# Reshaping a nanobody against a Polaribacter phosphohydrolase

A phenylalanine on a target loop stands out at this site, surrounded by the starting nanobody's framework and its third binding loop, CDR3. The target is a metal-dependent HD superfamily phosphohydrolase from Polaribacter.

Target sequence: MLNLAKENEAFINDLDEVLFAIWFHDIIYKSRSKRNEKRSAKYALKKLKKFNFKELKKDKISNLILSTQKHKIIVDEDLDNAFLLDFDLAILGQNWDLYEDYTQKIRKEYRMFPNFLYIPARKKVLQGFLNREKLFFTEKYQDLFEQQARENLLKELNSYN

Starting nanobody: QVQLQESGGGLVQAGGSLRLSCAASGRTEDIDFMGWYRQAPGKERELVATILSDGSTIYADSVRGRFTIARDNAKNTVYLQMNSLNPEDTAVYYCNAIILYSLRPRFDDYWGQGTQVTVSS

Computed backbone of the complex, before any changes:
């Protein structure tokens, strides 16, 4: 996600806020074995206050983090939120070999959950994506990835039958 | 956001019983699955018991017939009745809740802080 933000820097209004939101998003997903409280926008705001970055739009960062948890645009004043959400989903639009490797990494992250729990949960997630009219919010990412992402999601979904 | 608080752990003699409780708060209406997992020192966290949205229950083989999971939907609380405990049941027990979002590439898993269960011989 950080590399994607740098590649799209020209389209991002508040780059630092987006980069901090990505950093906290990565912490949230890497800390699965830690307390749930560290997985919140509230925790991110506490950490920002400790670092005394007074010129940052801290409320924007908190709302950007929350948007990734809900997968909804919350900050609608510019395109930053739409790009952040598209960066989060960019892996879905990669070629099949990269997507399949990603699905195996996801399976390992959930390895404590046996297949009789994991597979129904994963299928429901995949069907939810396939039911959306558009996976990506920006026209750039729709043009780049929309079709490939839908092919990948359907191929994975069918692999569980 | 979901918060999970476990209680009921402690020290018990082999053959004894304990009842664990897990109270859920926050966005509890979105929870699809709840369950209990445990982690002994030097081992990976493993399933103990889970209760599905339709009320059906699933148990690890090592606890089948000894442990019972139950859910009180009115209190958003899940219980684990542990009977005929043996020293191999010694572990930190974690409550888990799963929310299946159709709008994210991963599902959300929430964990409590854990409660220690120690079974002495």
């Amino acid at each position: 996600m950080l590399n994607l933000a740098k590649e799209n820097e020209a389209f991002i209004n508040d780059l630092d806020e987006v980069l901090f939101a990505i950093w906290f998003h990565d912490i949230i997903y890497k800390s699965r074995s830690k307390r749930n409280e560290k997985r919140s926008a509230k925790y991110a705001l506490k950490k920002l206050k400790k670092f005394n970055f007074k010129e940052l739009k801290k409320d924007k960062i908190s709302n950007l983090i929350l948007s990734t948890q809900k997968h909804k645009i919350i900050v609608d004043e510019d395109l930053d939120n739409a790009f952040l959400l598209d960066f989060d989903l960019a892996i879905l639009g990669q070629n099949w070999d990269l997507y399949e490797d990603y699905t195996q990494k996801i399976r390992k992250e959930y390895r404590m959950f046996p297949n009789f729990l994991y597979i129904p949960a994963r299928k429901k997630v995949l069907q939810g994506f396939l039911n959306r009219e558009k996976l990506f919010f920006t026209e750039k990412y729709q043009d780049l990835f929309e079709q490939q992402a839908r092919e990948n999601l359907l191929k994975e979904l069918n692999s569980y039958n | 956001q979901v918060q999970l608080q476990e209680s009921g752990g402690g020290l018990v003699q082999a053959g004894g019983s304990l009842r664990l409780s897990c109270a859920a708060s926050g966005r509890t209406e979105d929870i699809d699955f709840m369950g209990w997992y445990r982690q002994a020192p030097g081992k990976e966290r493993e399933l103990v018991a889970t209760i599905l949205s339709d009320g059906s229950t699933i148990y690890a083989d090592s606890v089948r017939g000894r442990f019972t999971i139950a859910r009180d939907n009115a209190k958003n609380t899940v219980y684990l009745q542990m009977n005929s405990l043996n020293p191999e049941d010694t572990a930190v027990y974690y409550c888990n809740a799963i929310i299946l979002y159709s709008l994210r590439p991963r599902f959300d898993d929430y964990w409590g802080q854990g409660t220690q269960v120690t079974v002495s011989s």

However plausible, the structures and binding effects here are computed, not measured. Numbering is sequential along each chain. Each mutant is made from, and compared with, the current lead, initially the starting nanobody.

## 1. Ser102→Tyr

Q: Say we engineer Ser102→Tyr into the binder. Gain, loss, or no real change in binding?

A: A predicted loss. This CDR3 serine only grazes target Val125 and Phe129, and the mutant has no reliable pose. A large ring may not fit here.

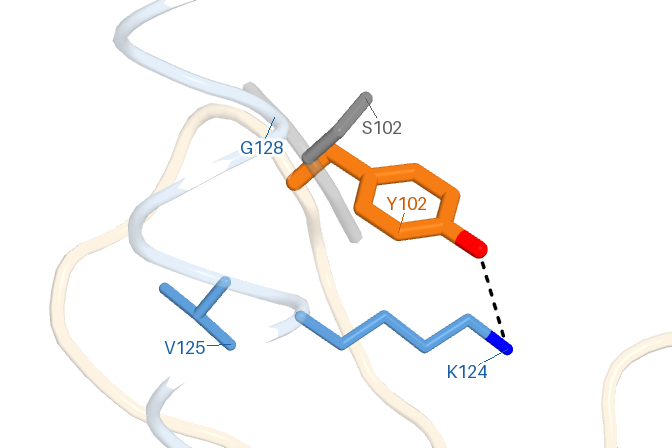
Ser102→Tyr near target Lys124, Val125 and Gly128, with the old side chain gray, the new one orange and target residues blue. Throughout, dashed lines are the polar contacts of just the one model drawn; the discussion ignores those that don't recur across predictions.

## 2. Phe107→Arg

Q: Might the Phe107→Arg mutant bind more poorly?

A: Yes, poorer binding is expected. In CDR3, Phe107 nestles among target Tyr110, Phe113, Tyr118 and Ala121. The mutant cannot be placed confidently, perhaps because burying a charge in this largely nonpolar patch is costly.

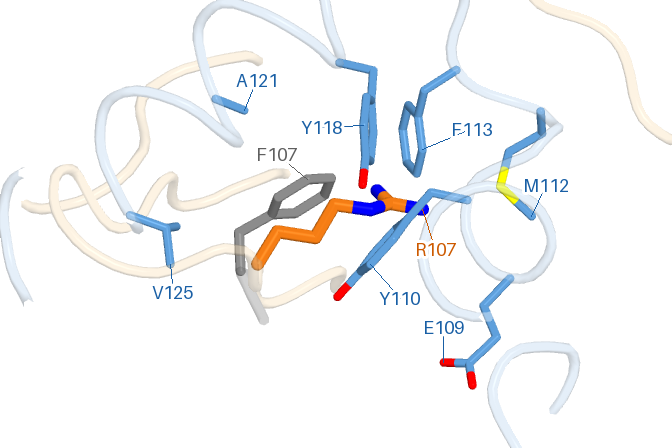
Phe107→Arg, overlaid on the earlier pose, near target Tyr110, Phe113 and Tyr118.

## 3. Ile98→His and Phe107→Gln

Q: Do Ile98→His and Phe107→Gln make a better or a worse binder?

A: A worse one, by prediction. Both original CDR3 residues rest against target Phe113. No dependable pose emerges with the more polar pair, and neither change can be blamed alone.

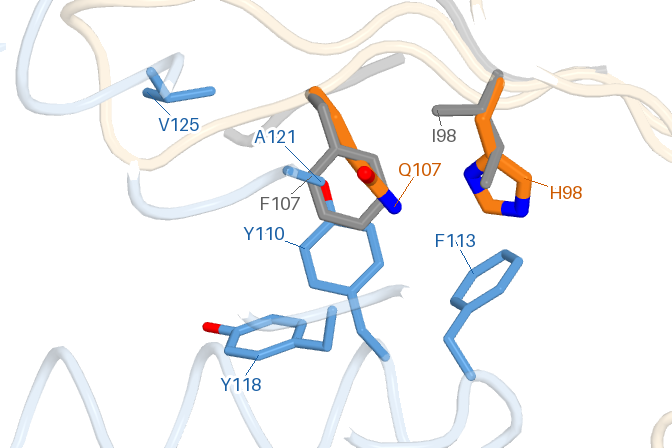
Ile98→His and Phe107→Gln, overlaid on the earlier pose, near target Phe113 and Tyr118.

## 4. Ser102→Ile and Leu103→Lys

Q: Say we introduce Ser102→Ile and Leu103→Lys. Gain, loss, or neither?

A: A computed loss. In the current lead's CDR3, Leu103 touches target His71, while Ser102 skims target Val125 and Phe129. Adding branching and charge together leaves the binder's placement uncertain.

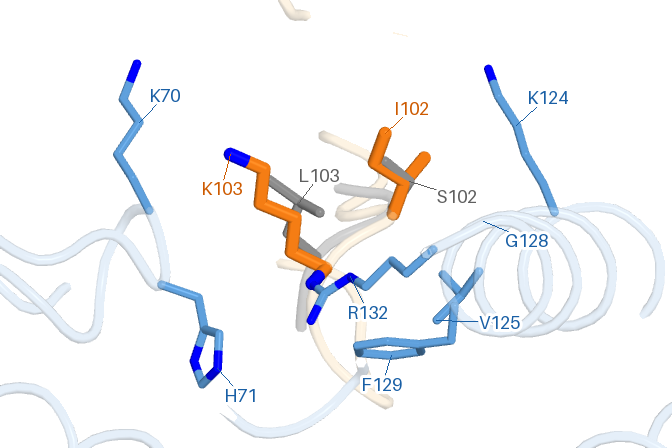
Ser102→Ile and Leu103→Lys near target His71, Val125 and Phe129.

## 5. Phe107→Tyr

Q: Might Phe107→Tyr weaken binding?

A: Yes, weaker binding is predicted. Tyrosine adds only a hydroxyl, yet the mutant finds no convincing pose. The pocket around target Tyr110, Phe113 and Tyr118 may lack room or a partner for that group.

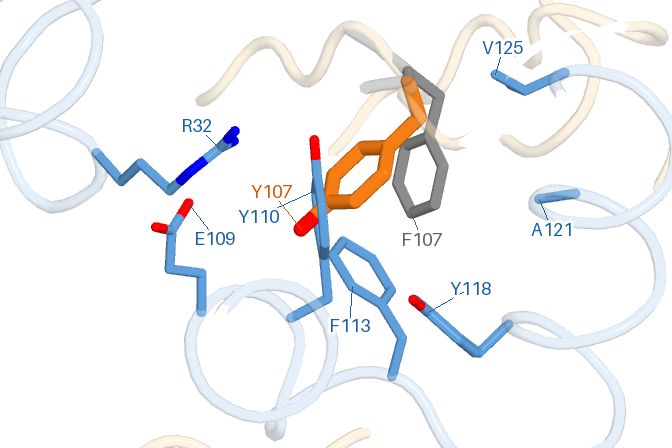
Phe107→Tyr, overlaid on the earlier pose, near target Tyr110, Phe113 and Tyr118.

## 6. Leu103→Arg

Q: Could you assess whether Leu103→Arg makes the binder better or worse?

A: Neither; predicted binding stays comparable. Arginine keeps the contact with target His71 and reaches target Lys70 and Arg132. Binder Phe107 and Asp109 lose contact with target Phe113, possibly offsetting that reach. The change is not kept.

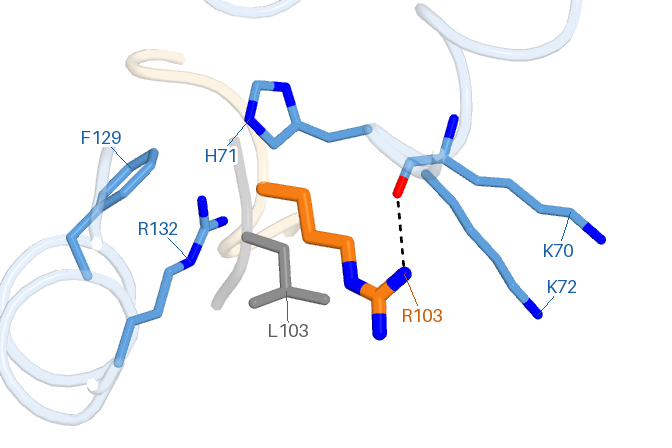
Leu103→Arg near target Lys70, His71 and Arg132.

## 7. Phe33→Met

Q: Say we engineer in Phe33→Met. Gain, loss, or no real change?

A: No real change is predicted. In the first binding loop, CDR1, phenylalanine brushes target Ala121, whereas methionine brushes target Leu117. One faint nonpolar contact replaces another, and the current lead stands.

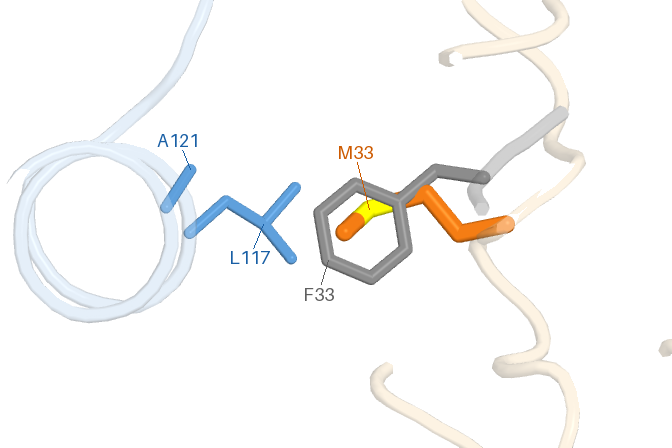
Phe33→Met near target Leu117 and Ala121.

## 8. Ile98→Lys

Q: Might the Ile98→Lys mutant bind less well?

A: Yes, that is the prediction. Isoleucine lies against target Phe113, and lysine yields no trustworthy pose. A charged side chain probably makes a poorer cover for this ring.

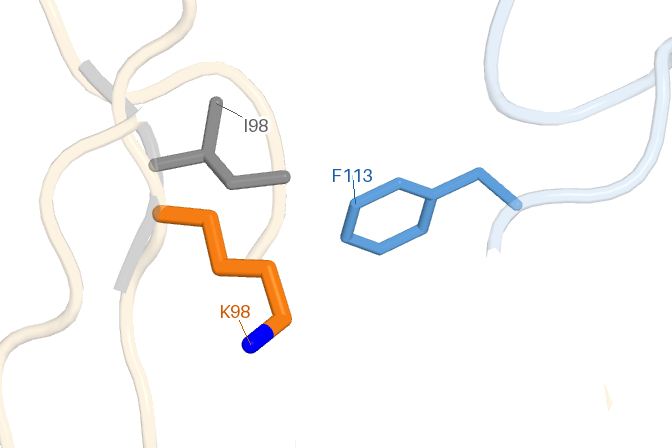
Ile98→Lys near target Phe113.

## 9. Ile58→Leu and Asp109→Glu

Q: Is the binder better or worse with Ile58→Leu and Asp109→Glu?

A: Worse, as modelled. Ile58, in CDR2, meets target Phe116, while Asp109, in CDR3, touches target Phe113 and forms a salt bridge with target Arg32. Both changes preserve chemistry but alter shape. Without a reliable pose, the cause stays unresolved.

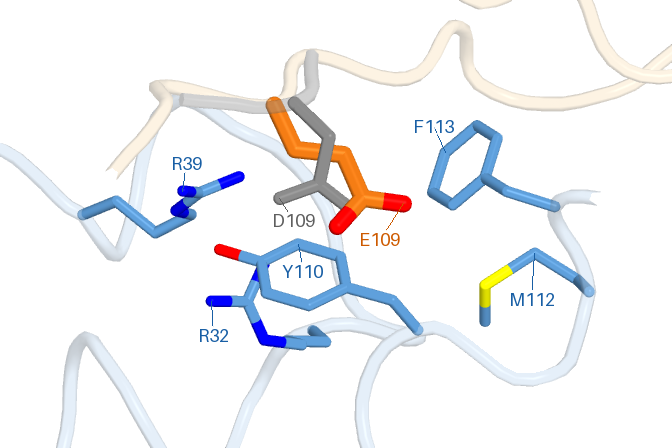
Asp109→Glu, overlaid on the earlier pose, near target Arg32 and Phe113.

## 10. Leu100→Arg and Phe107→Tyr

Q: Say we combine Leu100→Arg with Phe107→Tyr. Gain, loss, or neither?

A: A predicted loss, with no settled pose. In CDR3, Leu100 ordinarily lies against target Ala121 and Lys124. The tyrosine is already unfavorable alone, so this shows only that arginine does not rescue it.

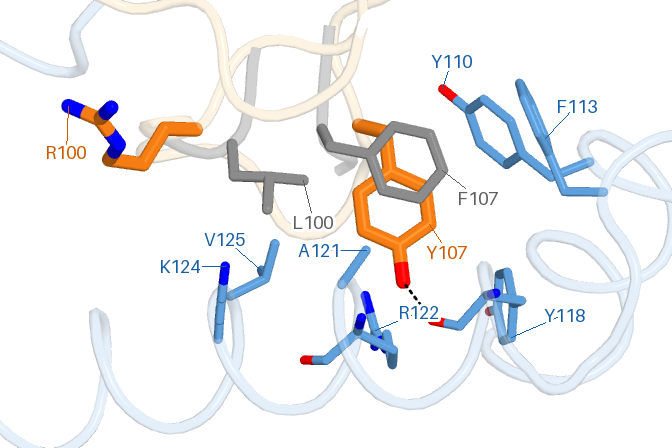
Leu100→Arg and Phe107→Tyr near target Tyr118, Ala121 and Lys124.

## 11. Ile98→Leu and Tyr110→Leu

Q: Might Ile98→Leu and Tyr110→Leu in the binder weaken binding?

A: No; similar binding is expected. Leu98 preserves the contact with target Phe113, suggesting that another aliphatic side chain can serve. Binder position 110, in CDR3, has no lasting target contact either way. Neither change is kept.

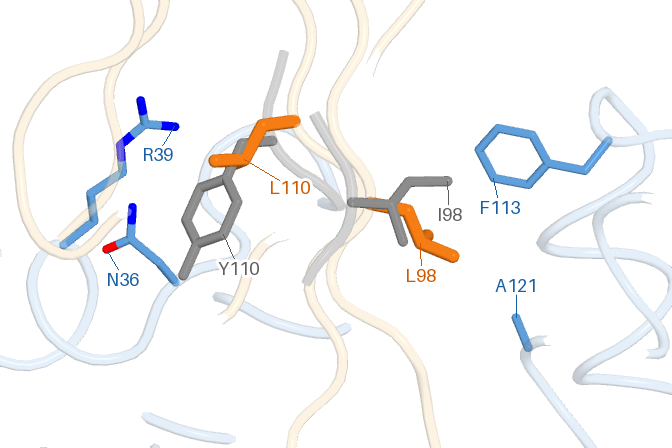
Binder Ile98→Leu and Tyr110→Leu near target Arg39 and Phe113.

## 12. Asp109→Thr

Q: Could you judge whether Asp109→Thr makes a better or a worse binder?

A: A worse binder is predicted. Neutral threonine cannot reproduce aspartate's salt bridge with target Arg32. That may contribute, although the mutant's pose is too uncertain to tell.

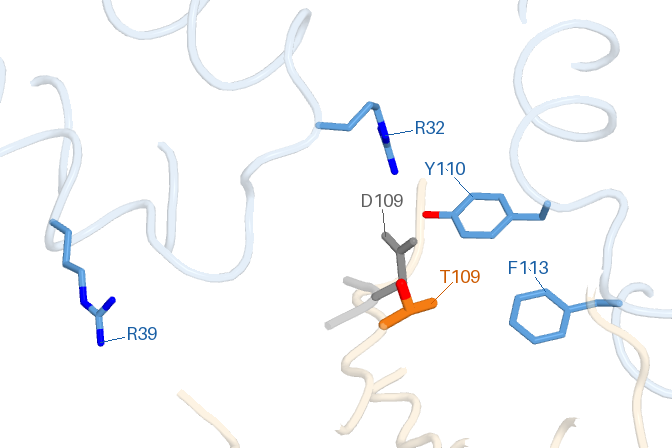
Asp109→Thr near target Arg32 and Phe113.

## 13. Ile58→His and Leu103→Tyr

Q: Say we introduce Ile58→His and Leu103→Tyr. Gain, loss, or no real change?

A: A predicted gain. His58 maintains contact with target Phe116, and Tyr103 spans target Lys70 as well as His71. Binder Arg106 gains hydrogen bonds to target Tyr29 and Tyr102, while binder Asp109 loses its salt bridge. Broad rings may suit these surfaces, but neither change earns credit alone. Both pass into the current lead.

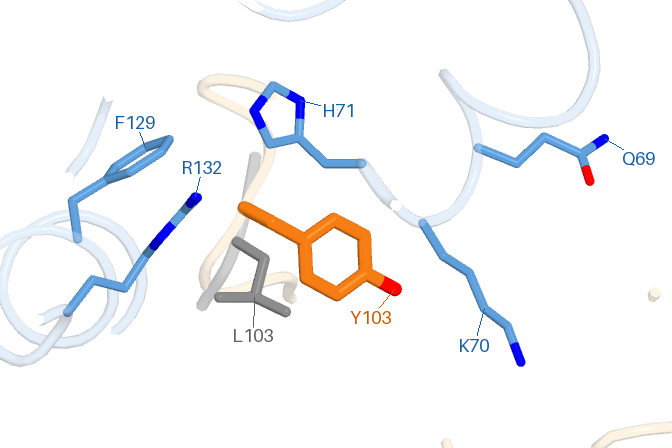
Leu103→Tyr near target Lys70, His71 and Arg132.

## 14. Asp108→Pro

Q: Might the Asp108→Pro mutant bind more poorly?

A: No; it is expected to bind better. Neither residue touches the target consistently, so direct contacts do not explain this. Proline may stiffen CDR3 in a useful shape. Elsewhere, binder Thr50 regains contact with target Leu117, and binder Tyr103 leaves target His71. Pro108 is carried forward.

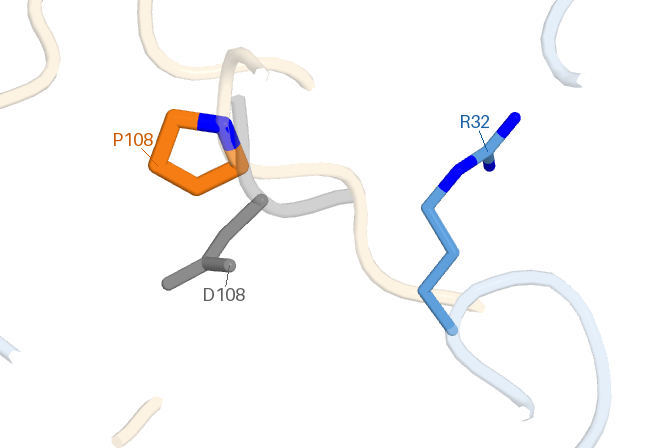
Asp108→Pro near target Arg32.

## 15. Asp109→Tyr

Q: Does Asp109→Tyr make the binder better or worse?

A: Worse, by prediction. Tyrosine keeps contact with target Phe113 and adds target Tyr110, but forfeits the salt bridge to target Arg32, which comes and goes in models with aspartate. A short acidic side chain may matter more than extra packing, and Asp109 stays.

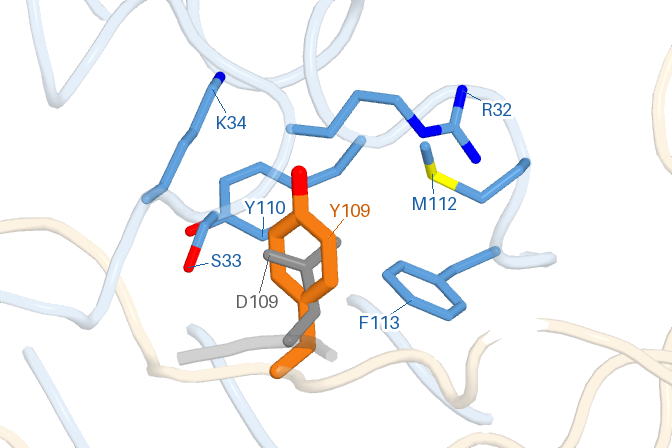
Asp109→Tyr near target Arg32, Tyr110 and Phe113.

## 16. Leu100→Phe and Phe107→Leu

Q: Say we engineer in Leu100→Phe and Phe107→Leu. Gain, loss, or neither?

A: A large predicted loss. Phe100 adds contact with target Pro120, but Leu107 no longer reaches target Phe113, although its backbone hydrogen bond to target Tyr110 survives. Lost aromatic packing would fit the other mutants at 107, but Phe100 could also contribute.

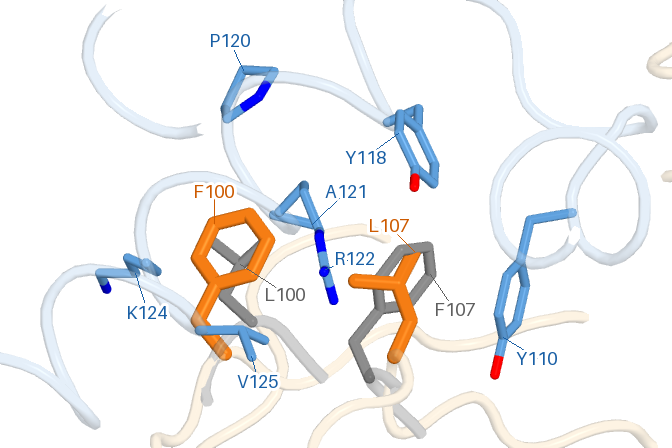
Leu100→Phe and Phe107→Leu near target Tyr110, Tyr118 and Pro120.

## 17. Phe33→Leu and Ser102→Glu

Q: Might Phe33→Leu with Ser102→Glu weaken binding?

A: Yes, far poorer binding is expected. Leu33 retains contact with target Leu117, but Glu102 loses serine's light touch on target Val125 and Arg132. Binder Phe107 also slips off target Phe113. A larger residue at 102 may disturb the loop, though the two changes cannot be separated.

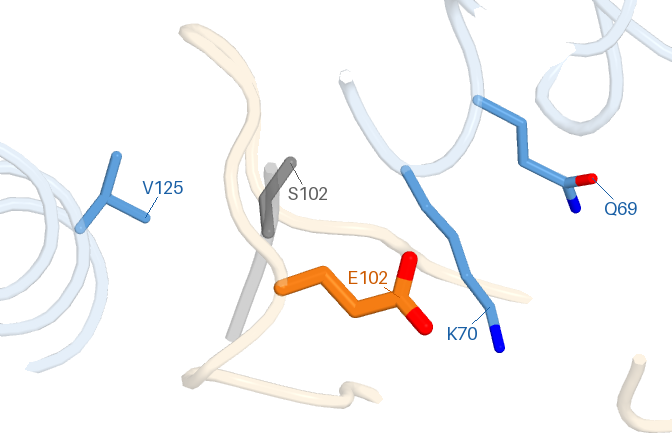
Ser102→Glu near target Gln69, Lys70 and Val125.

## 18. Pro105→Leu

Q: Could you assess whether Pro105→Leu makes a better or a worse binder?

A: A better binder, as computed. This CDR3 position still touches target Leu89 and Phe129 and keeps its backbone hydrogen bond to target Arg122, while trading target Tyr102 for Leu92. Leucine plausibly fills this hydrophobic recess more fully, and it joins the current lead.

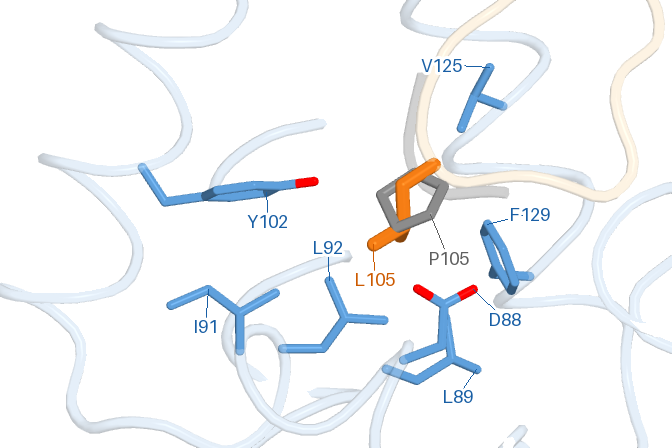
Pro105→Leu near target Leu89, Leu92 and Phe129.

## What this target wants from a binder

The best design carries Ile58→His, Leu103→Tyr, Pro105→Leu and Asp108→Pro. It is predicted to bind far better than the starting nanobody, with moderate confidence in the modelled interface.

Final sequence: QVQLQESGGGLVQAGGSLRLSCAASGRTEDIDFMGWYRQAPGKERELVATILSDGSTHYADSVRGRFTIARDNAKNTVYLQMNSLNPEDTAVYYCNAIILYSYRLRFPDYWGQGTQVTVSS

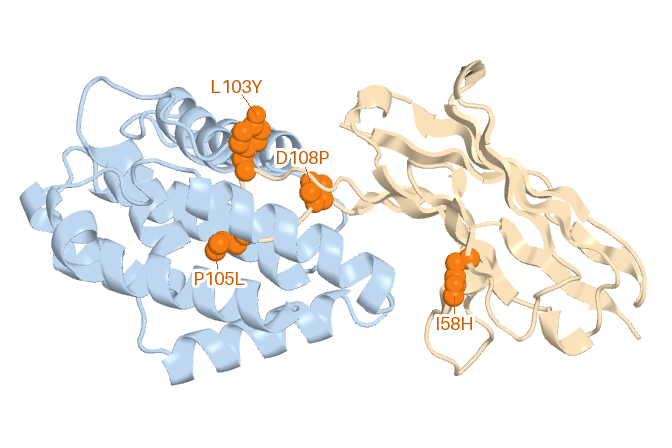
The final complex, with the target pale blue, the binder pale orange and the changed side chains as orange spheres.

The predictions favor a largely nonpolar wrap around target Phe113, including binder Phe107, isoleucine or leucine at 98, and framework Tyr37 and Trp111. Binder Leu105 suits the recess at target Leu89, Leu92 and Phe129, while binder Leu100 covers target Pro120, Ala121 and Lys124. Proline is favored at binder position 108, as are His58 and Tyr103 together.

Binder Glu44, Arg104 and Arg106 form modelled salt bridges with target Arg111, Glu37 and Glu109, respectively, although no mutant tests them.

On the binder, the predictions argue against replacing Phe107, even with tyrosine, putting lysine at 98, or giving up Asp109. They also favor keeping position 102 small, since every mutant with a larger residue there fares worse, alone or in combination.